# Recognition of a carotenoid oxygenase by a designed minibinder

The target is a carotenoid oxygenase from Silvanigrellaceae.

Target sequence: MKIAIFDFDGVIADSRLAIFEAFKVISIRKKMPLITSDEIFNLSIKQILSKYKIRWYQIPYYLNLSRKIIFLNRNLITLDQQIIKMFEFLNLENIKIIILSSNSDNLINEFIQKNLPEIKFTEVIGGVSLFGKTSKIKQLTKRHSKNKNNFIYIGDEVRDIIAARNAAIKSVAVLWGKESEYLLAQERPSYIAKSGCELAHILNKFALE

Starting binder sequence: MRISRRDKLDALNFGAEYFIESAEDFRNTLRRYRRGEASDYELRRARRELRSALRYFRSMLKLVEQ

Computed backbone of the complex, before any changes:
């Protein structure tokens, strides 16, 4: 039984406009100029923290604030038809689908109910810490299968690829999300997908292994 | 800025998670490096993250002492 674990933002859903609204609020609170959309989506998390002078101990606070603002602006979150078709394929092939995300449980569950009502999800886990993914992936592998070769993680950030490797499972780096192909490739993901169609092809090959 | 007890505990847990994950990543990367399966870049990146995580974890421990 094969299991695909998906990040939400930048993989399943295009959350960029909702995330930009969160940065508008943060810029007002810090009394700093709003950074551009290009800066938000091309700068690393560390570079953004430095630019807004957010101290390490403030990160949980600003993450929680961001989740609230993103939820209030959830109508700006969209998904591509190729993603829907990919999930339909996974259900037809009996590949289990798990969502693992730092975004809130409420947002993810509402989004799925509205946009993916016919898709069966095995587990949906939101509210994960930025640095808690390795531990959560290990918990998921123990809960669902003793064979780690049955798992593949789909993510759009370097942190996702590192977390999958440290949990000893395969990974797909998708190129339509936050981080560039250059940065993702340096971490040597198992696969790279340029589109939802290519992702479906990769997951089909994974299912036959 | 006044920091609530809840915010202090959240920050401490966040720092601990960062340190644990960075330490595991460094150990795994070092093992791969010794086998010729990781680049100098990968080892430097993992080491840099561990040093950063250690620095921030120390800051969180000081926060609790206040």

All structures and effects described here are a model's predictions, unverified by measurement.

## A11W, F14T and R45H

In the starting binder, Ala11 rests on target Tyr57, Phe14 on target Ile59, Pro60 and Phe131, and Arg45 on target Ile162 while pairing with target Glu187. Taken together, A11W, F14T and R45H appear to disfavor predicted binding. No reliable pose emerges, and the three effects cannot be separated. The starting design remains the incumbent, the best so far.

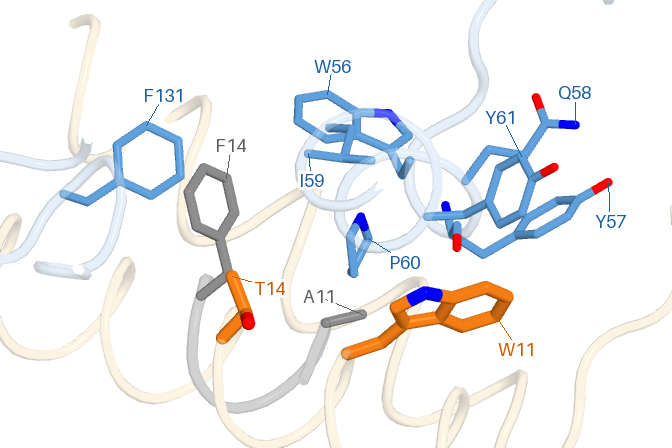
F14T and A11W near target Tyr57, Pro60 and Phe131, with old side chains gray, new ones orange and target residues blue. Throughout, dashed lines are the polar contacts of just the one model drawn; the text follows the consensus of the predictions, so the two can differ.

## E24D

Binder Glu24, in the first helix, forms a salt bridge with target Lys138. The E24D design is predicted to bind about as strongly as the incumbent, which stays. The shorter aspartate only grazes Lys138, suggesting that the bridge contributes little.

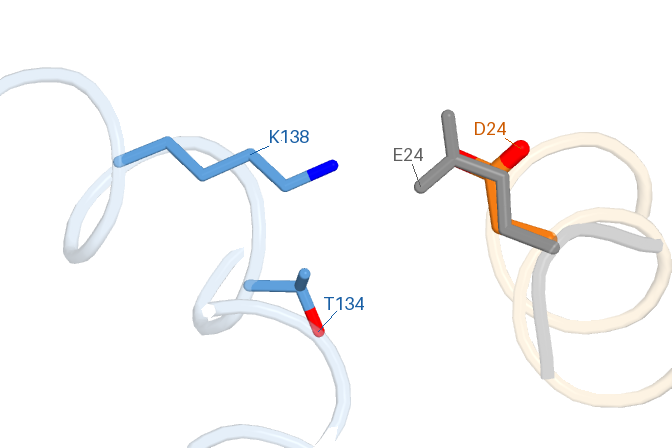
E24D with target Thr134 and Lys138.

## R45M

R45M removes the second-helix arginine that meets target Ile162 and Glu187. By the model's reckoning, the variant is about as good a binder as the incumbent, and it is not adopted. It docks differently, with Met45 brushing target Asn106, so the tie does not show that methionine can do arginine's job.

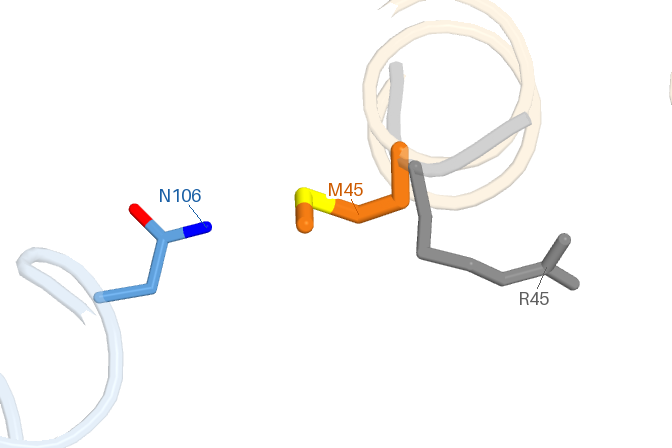
R45M with target Asn106, the old binder laid onto the new pose.

## F14W, E24R and R32K

Binder Phe14 occupies a nonpolar patch, Glu24 pairs with target Lys138, and Arg32 lies near target Arg165 and Arg188. As a group, F14W, E24R and R32K appear to disfavor binding in the model, which finds no dependable pose. An oversized ring or a reversed charge could be responsible, but neither is isolated.

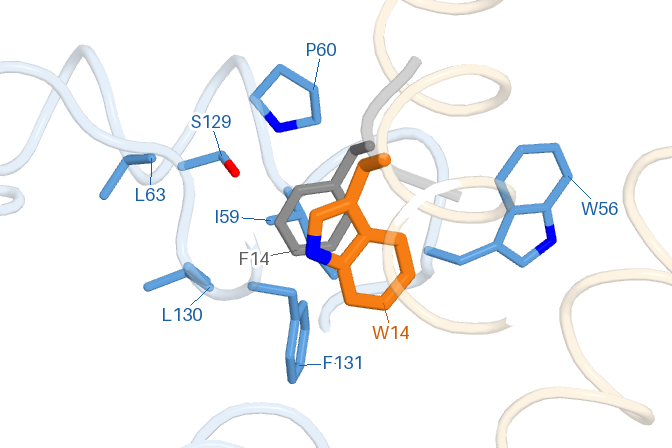
F14W among target Ile59, Pro60, Leu63 and Phe131.

## E21H

Binder Glu21 lies against target Phe131 and hydrogen-bonds to target Thr134. With E21H, the binder is expected to bind more weakly than the incumbent. Its placement becomes uncertain, perhaps because a largely neutral ring reproduces neither the reach nor the charge of glutamate.

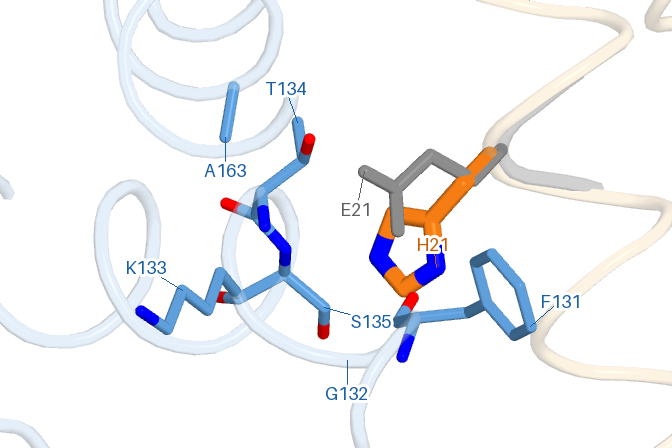
E21H laid onto the earlier pose, near target Phe131, Lys133 and Thr134.

## A11K

A11K lengthens a first-helix side chain whose methyl group touches target Tyr57. The model rates the variant a weaker binder than the incumbent and cannot dock it convincingly. A long, charged side chain probably fits poorly in so close a contact.

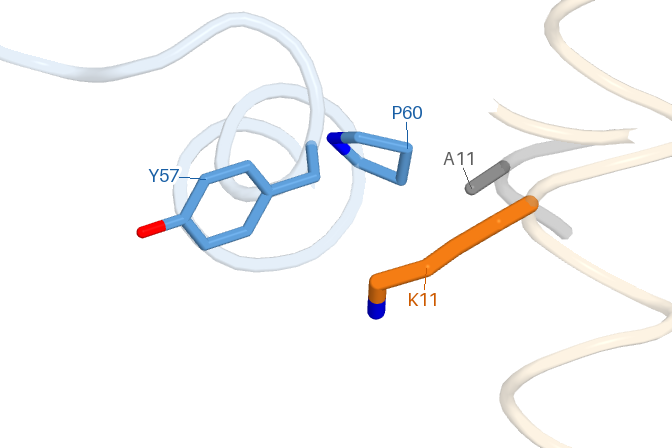
A11K with target Tyr57 and Pro60.

## I3V

Ile3, in the binder's opening loop, also leans on target Tyr57. Taken on its own, I3V appears to favor predicted binding, and this design becomes the incumbent. Valine keeps the contact with one carbon fewer, while binder Asp10 leaves target Pro60. These contacts do not explain the gain.

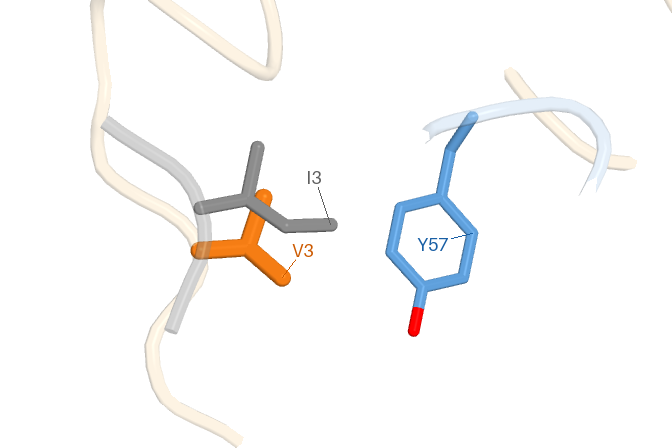
I3V with target Tyr57.

## E21Q

In the new incumbent, Glu21 still rests on target Phe131. The E21Q design is predicted to bind far more weakly, and it has no trustworthy pose. Glutamine nearly preserves the shape, so this result and that of histidine point to a need for the carboxylate.

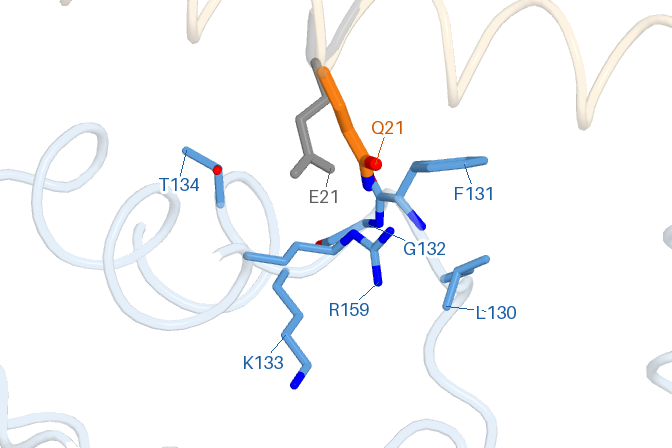
E21Q laid onto the earlier pose, near target Phe131, Lys133, Thr134 and Arg159.

## F14R, D25S and Y56M

Binder Phe14 now touches target Ile59, Pro60, Leu63, Leu130 and Phe131. Binder Asp25 meets target Ile162 and Asn166, and binder Tyr56 holds target Trp56 through packing and a backbone hydrogen bond. By the model's reckoning, the variant with F14R, D25S and Y56M is a far weaker binder than the incumbent. No clear pose results. Placing charge in a nonpolar patch is a plausible cause, though all three replacements may contribute.

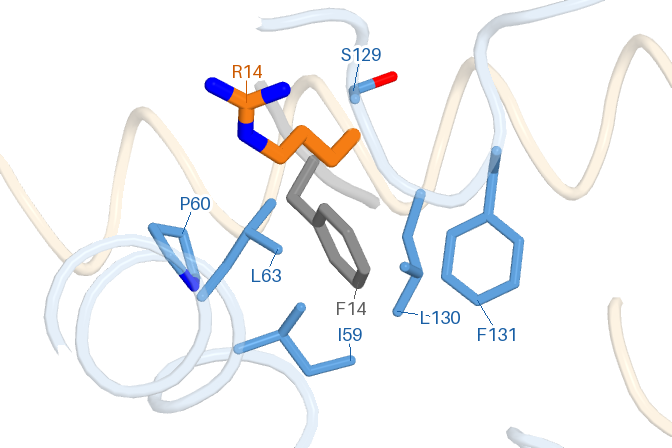
F14R among target Ile59, Pro60, Leu63, Leu130 and Phe131.

## E42Q

Binder Glu42, in the second helix, pairs with target Arg188 but sits near the like charge of target Glu187. By itself, E42Q appears to favor modelled binding, and it joins I3V in the incumbent. Gln42 hydrogen-bonds to the backbone of Glu187. Binder Asp10 regains target Pro60, and binder Tyr41 loses its hydrogen bond to target Gln186. The amide's new bond and the relief of repulsion probably outweigh the lost salt bridge.

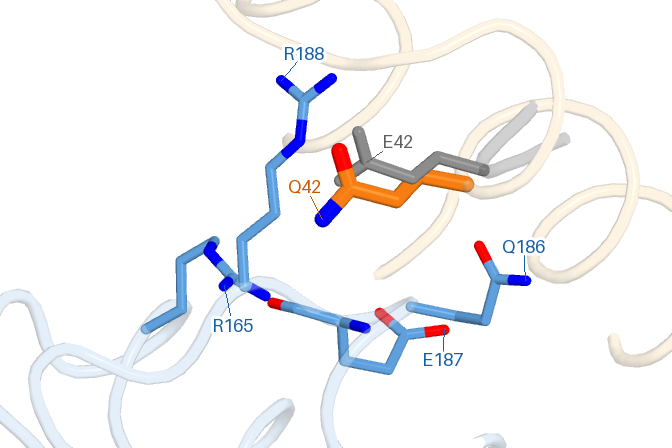
E42Q with target Gln186, Glu187 and Arg188.

## Y18P

Binder Tyr18 lies against target Phe131. With Y18P, the design is expected to bind far more weakly than the incumbent, and its position is unresolved. Proline removes the aromatic ring and also lacks the amide hydrogen that a helix needs, so it may distort the first helix.

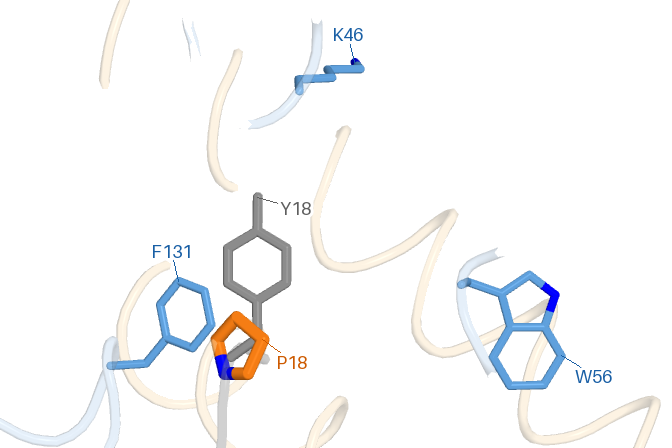
Y18P with target Lys46, Trp56 and Phe131.

## R32S

Binder Arg32 presses against target Arg165, although both are positive. The model judges the R32S variant about as good a binder as the incumbent, which stays. Ser32 makes no lasting contact, binder Glu37 gains a backbone hydrogen bond with target Arg188, and binder Arg45 now lies near Arg165. One repulsion may simply replace another.

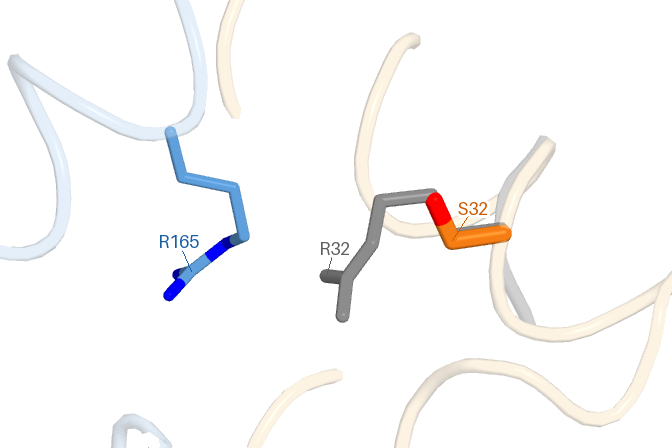
R32S with target Arg165.

## S22R

Ser22, in the binder's first helix, has no consistent contact with the target. Taken alone, S22R appears to disfavor predicted binding strongly. The arginine scarcely reaches target Ile162, while binder Asp10 and Glu24 lose target Pro60 and Lys138, respectively. Its bulk may shift how the helix sits.

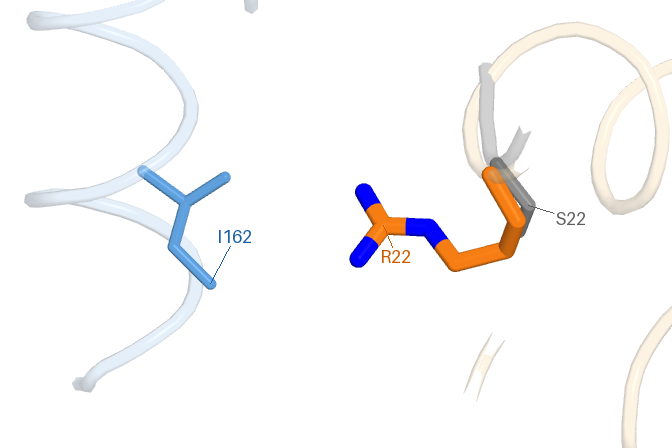
S22R with target Ile162.

## Y41Q

Binder Tyr41 rests on target Gln186. The Y41Q design is computed to bind more weakly than the incumbent. Gln41 keeps the contact and adds a hydrogen bond to Gln186, which apparently does not repay the loss of a broad aromatic surface.

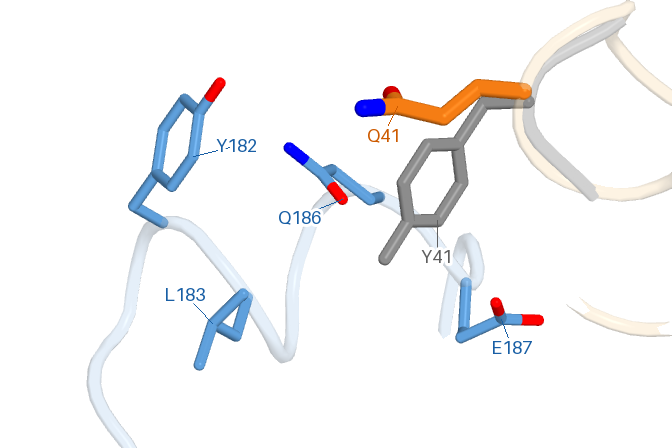
Y41Q with target Tyr182, Leu183 and Gln186.

## R45L

Binder Arg45 still combines packing against target Ile162 with a salt bridge to target Glu187. By the model's reckoning, the R45L variant is a far weaker binder than the incumbent, with no reliable pose. This docking arrangement probably needs arginine's length and charge, since methionine ties only in a different one.

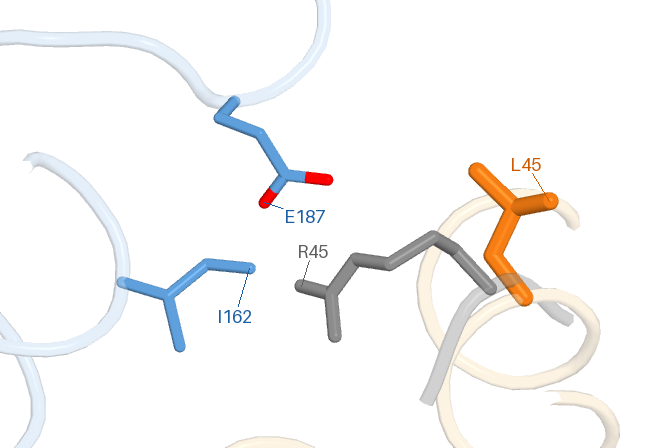
R45L laid onto the earlier pose, with target Ile162 and Glu187.

## E24M, Y41L and R45G

Binder Glu24 and Arg45 pair with target Lys138 and Glu187, and binder Tyr41 covers target Gln186. In combination, E24M, Y41L and R45G appear to disfavor modelled binding strongly. Met24 settles on target Thr134, but Leu41 and Gly45 hold no steady contact. Binder Asp25 also leaves target Ile162, and binder Gln42 loses its bond to Glu187. This end of the second helix seems to disengage, though no single replacement can be blamed.

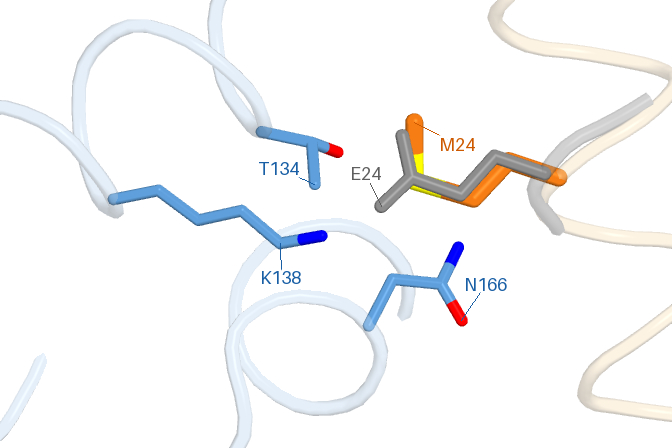
E24M with target Thr134, Lys138 and Asn166.

## A11K with I3V and E42Q in place

Ala11 still touches target Tyr57 in the incumbent. In this background, the A11K design is predicted to bind far more weakly. It again lacks a credible pose, reinforcing the inference that the site suits a small side chain.

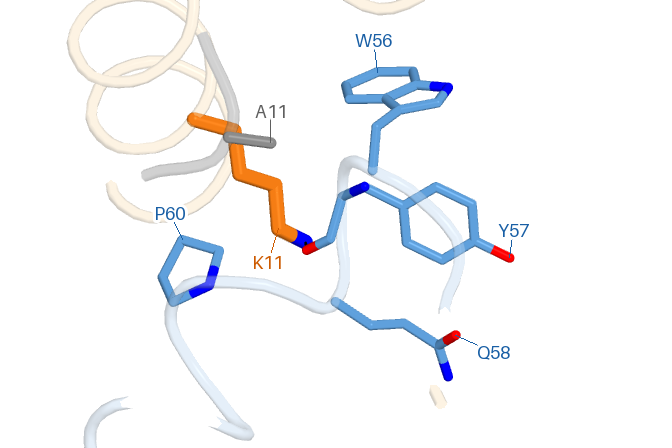
A11K with target Trp56, Tyr57 and Pro60.

## G15A, Y18G and S59E

Binder Tyr18 rests on target Phe131, whereas binder Gly15 and Ser59 have no regular target partner. The model rates the variant with G15A, Y18G and S59E a stronger binder than the incumbent, and all three are kept.

Ala15 makes no steady contact and Gly18 only skims Phe131, but binder Glu59 and Arg55 now lie against target Trp56. Arg55 also approaches the like charge of target Lys46, and binder Asp10 leaves target Pro60. Added packing around Trp56 may help, and alanine may steady the helix, but the credit cannot be divided. The ring of Tyr18 is dispensable here, which suggests that proline's penalty arises in the backbone.

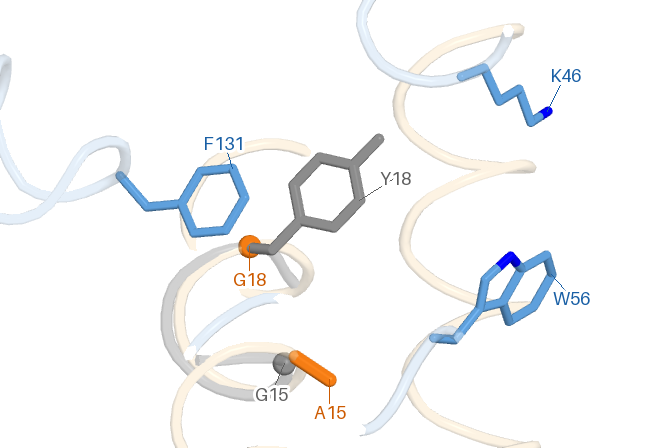
Y18G and G15A with target Lys46, Trp56 and Phe131.

## The resulting design

The best design carries I3V, G15A, Y18G, E42Q and S59E. It is predicted to bind far more strongly than the starting binder, through a confidently modelled interface.

Final binder sequence: MRVSRRDKLDALNFAAEGFIESAEDFRNTLRRYRRGEASDYQLRRARRELRSALRYFREMLKLVEQ

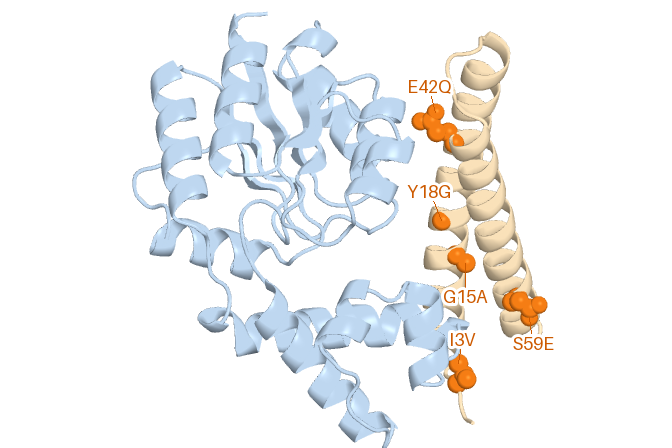
The final complex, with the target pale blue, the binder pale orange and side chains that differ from the start as orange spheres.

## What the target wants from a binder

The predictions favor close nonpolar packing over one part of the site. Binder Val3, Ala11, Met60 and Leu63 gather around target Tyr57, and binder Arg55, Tyr56, Glu59 and Met60 around target Trp56. Binder Phe14 covers target Ile59, Pro60, Leu63 and Phe131. Every design that replaces it fares worse, though always with other replacements present.

At the polar contacts, they favor glutamate at binder position 21, an aromatic ring at 41, a neutral amide at 42 and arginine at 45, the last two engaging target Glu187. Binder Asp25 and Asn28 hydrogen-bond to target Asn166, but neither is tested alone. Binder positions 24 and 32 tolerate aspartate and serine, respectively.

The predictions argue against lysine at binder position 11, proline at 18, arginine at 22, leucine at 45 and loss of the charge at 21. Each charge has to be judged by its surroundings: replacing glutamate with glutamine is favored at 42, beside a target carboxylate, and strongly disfavored at 21.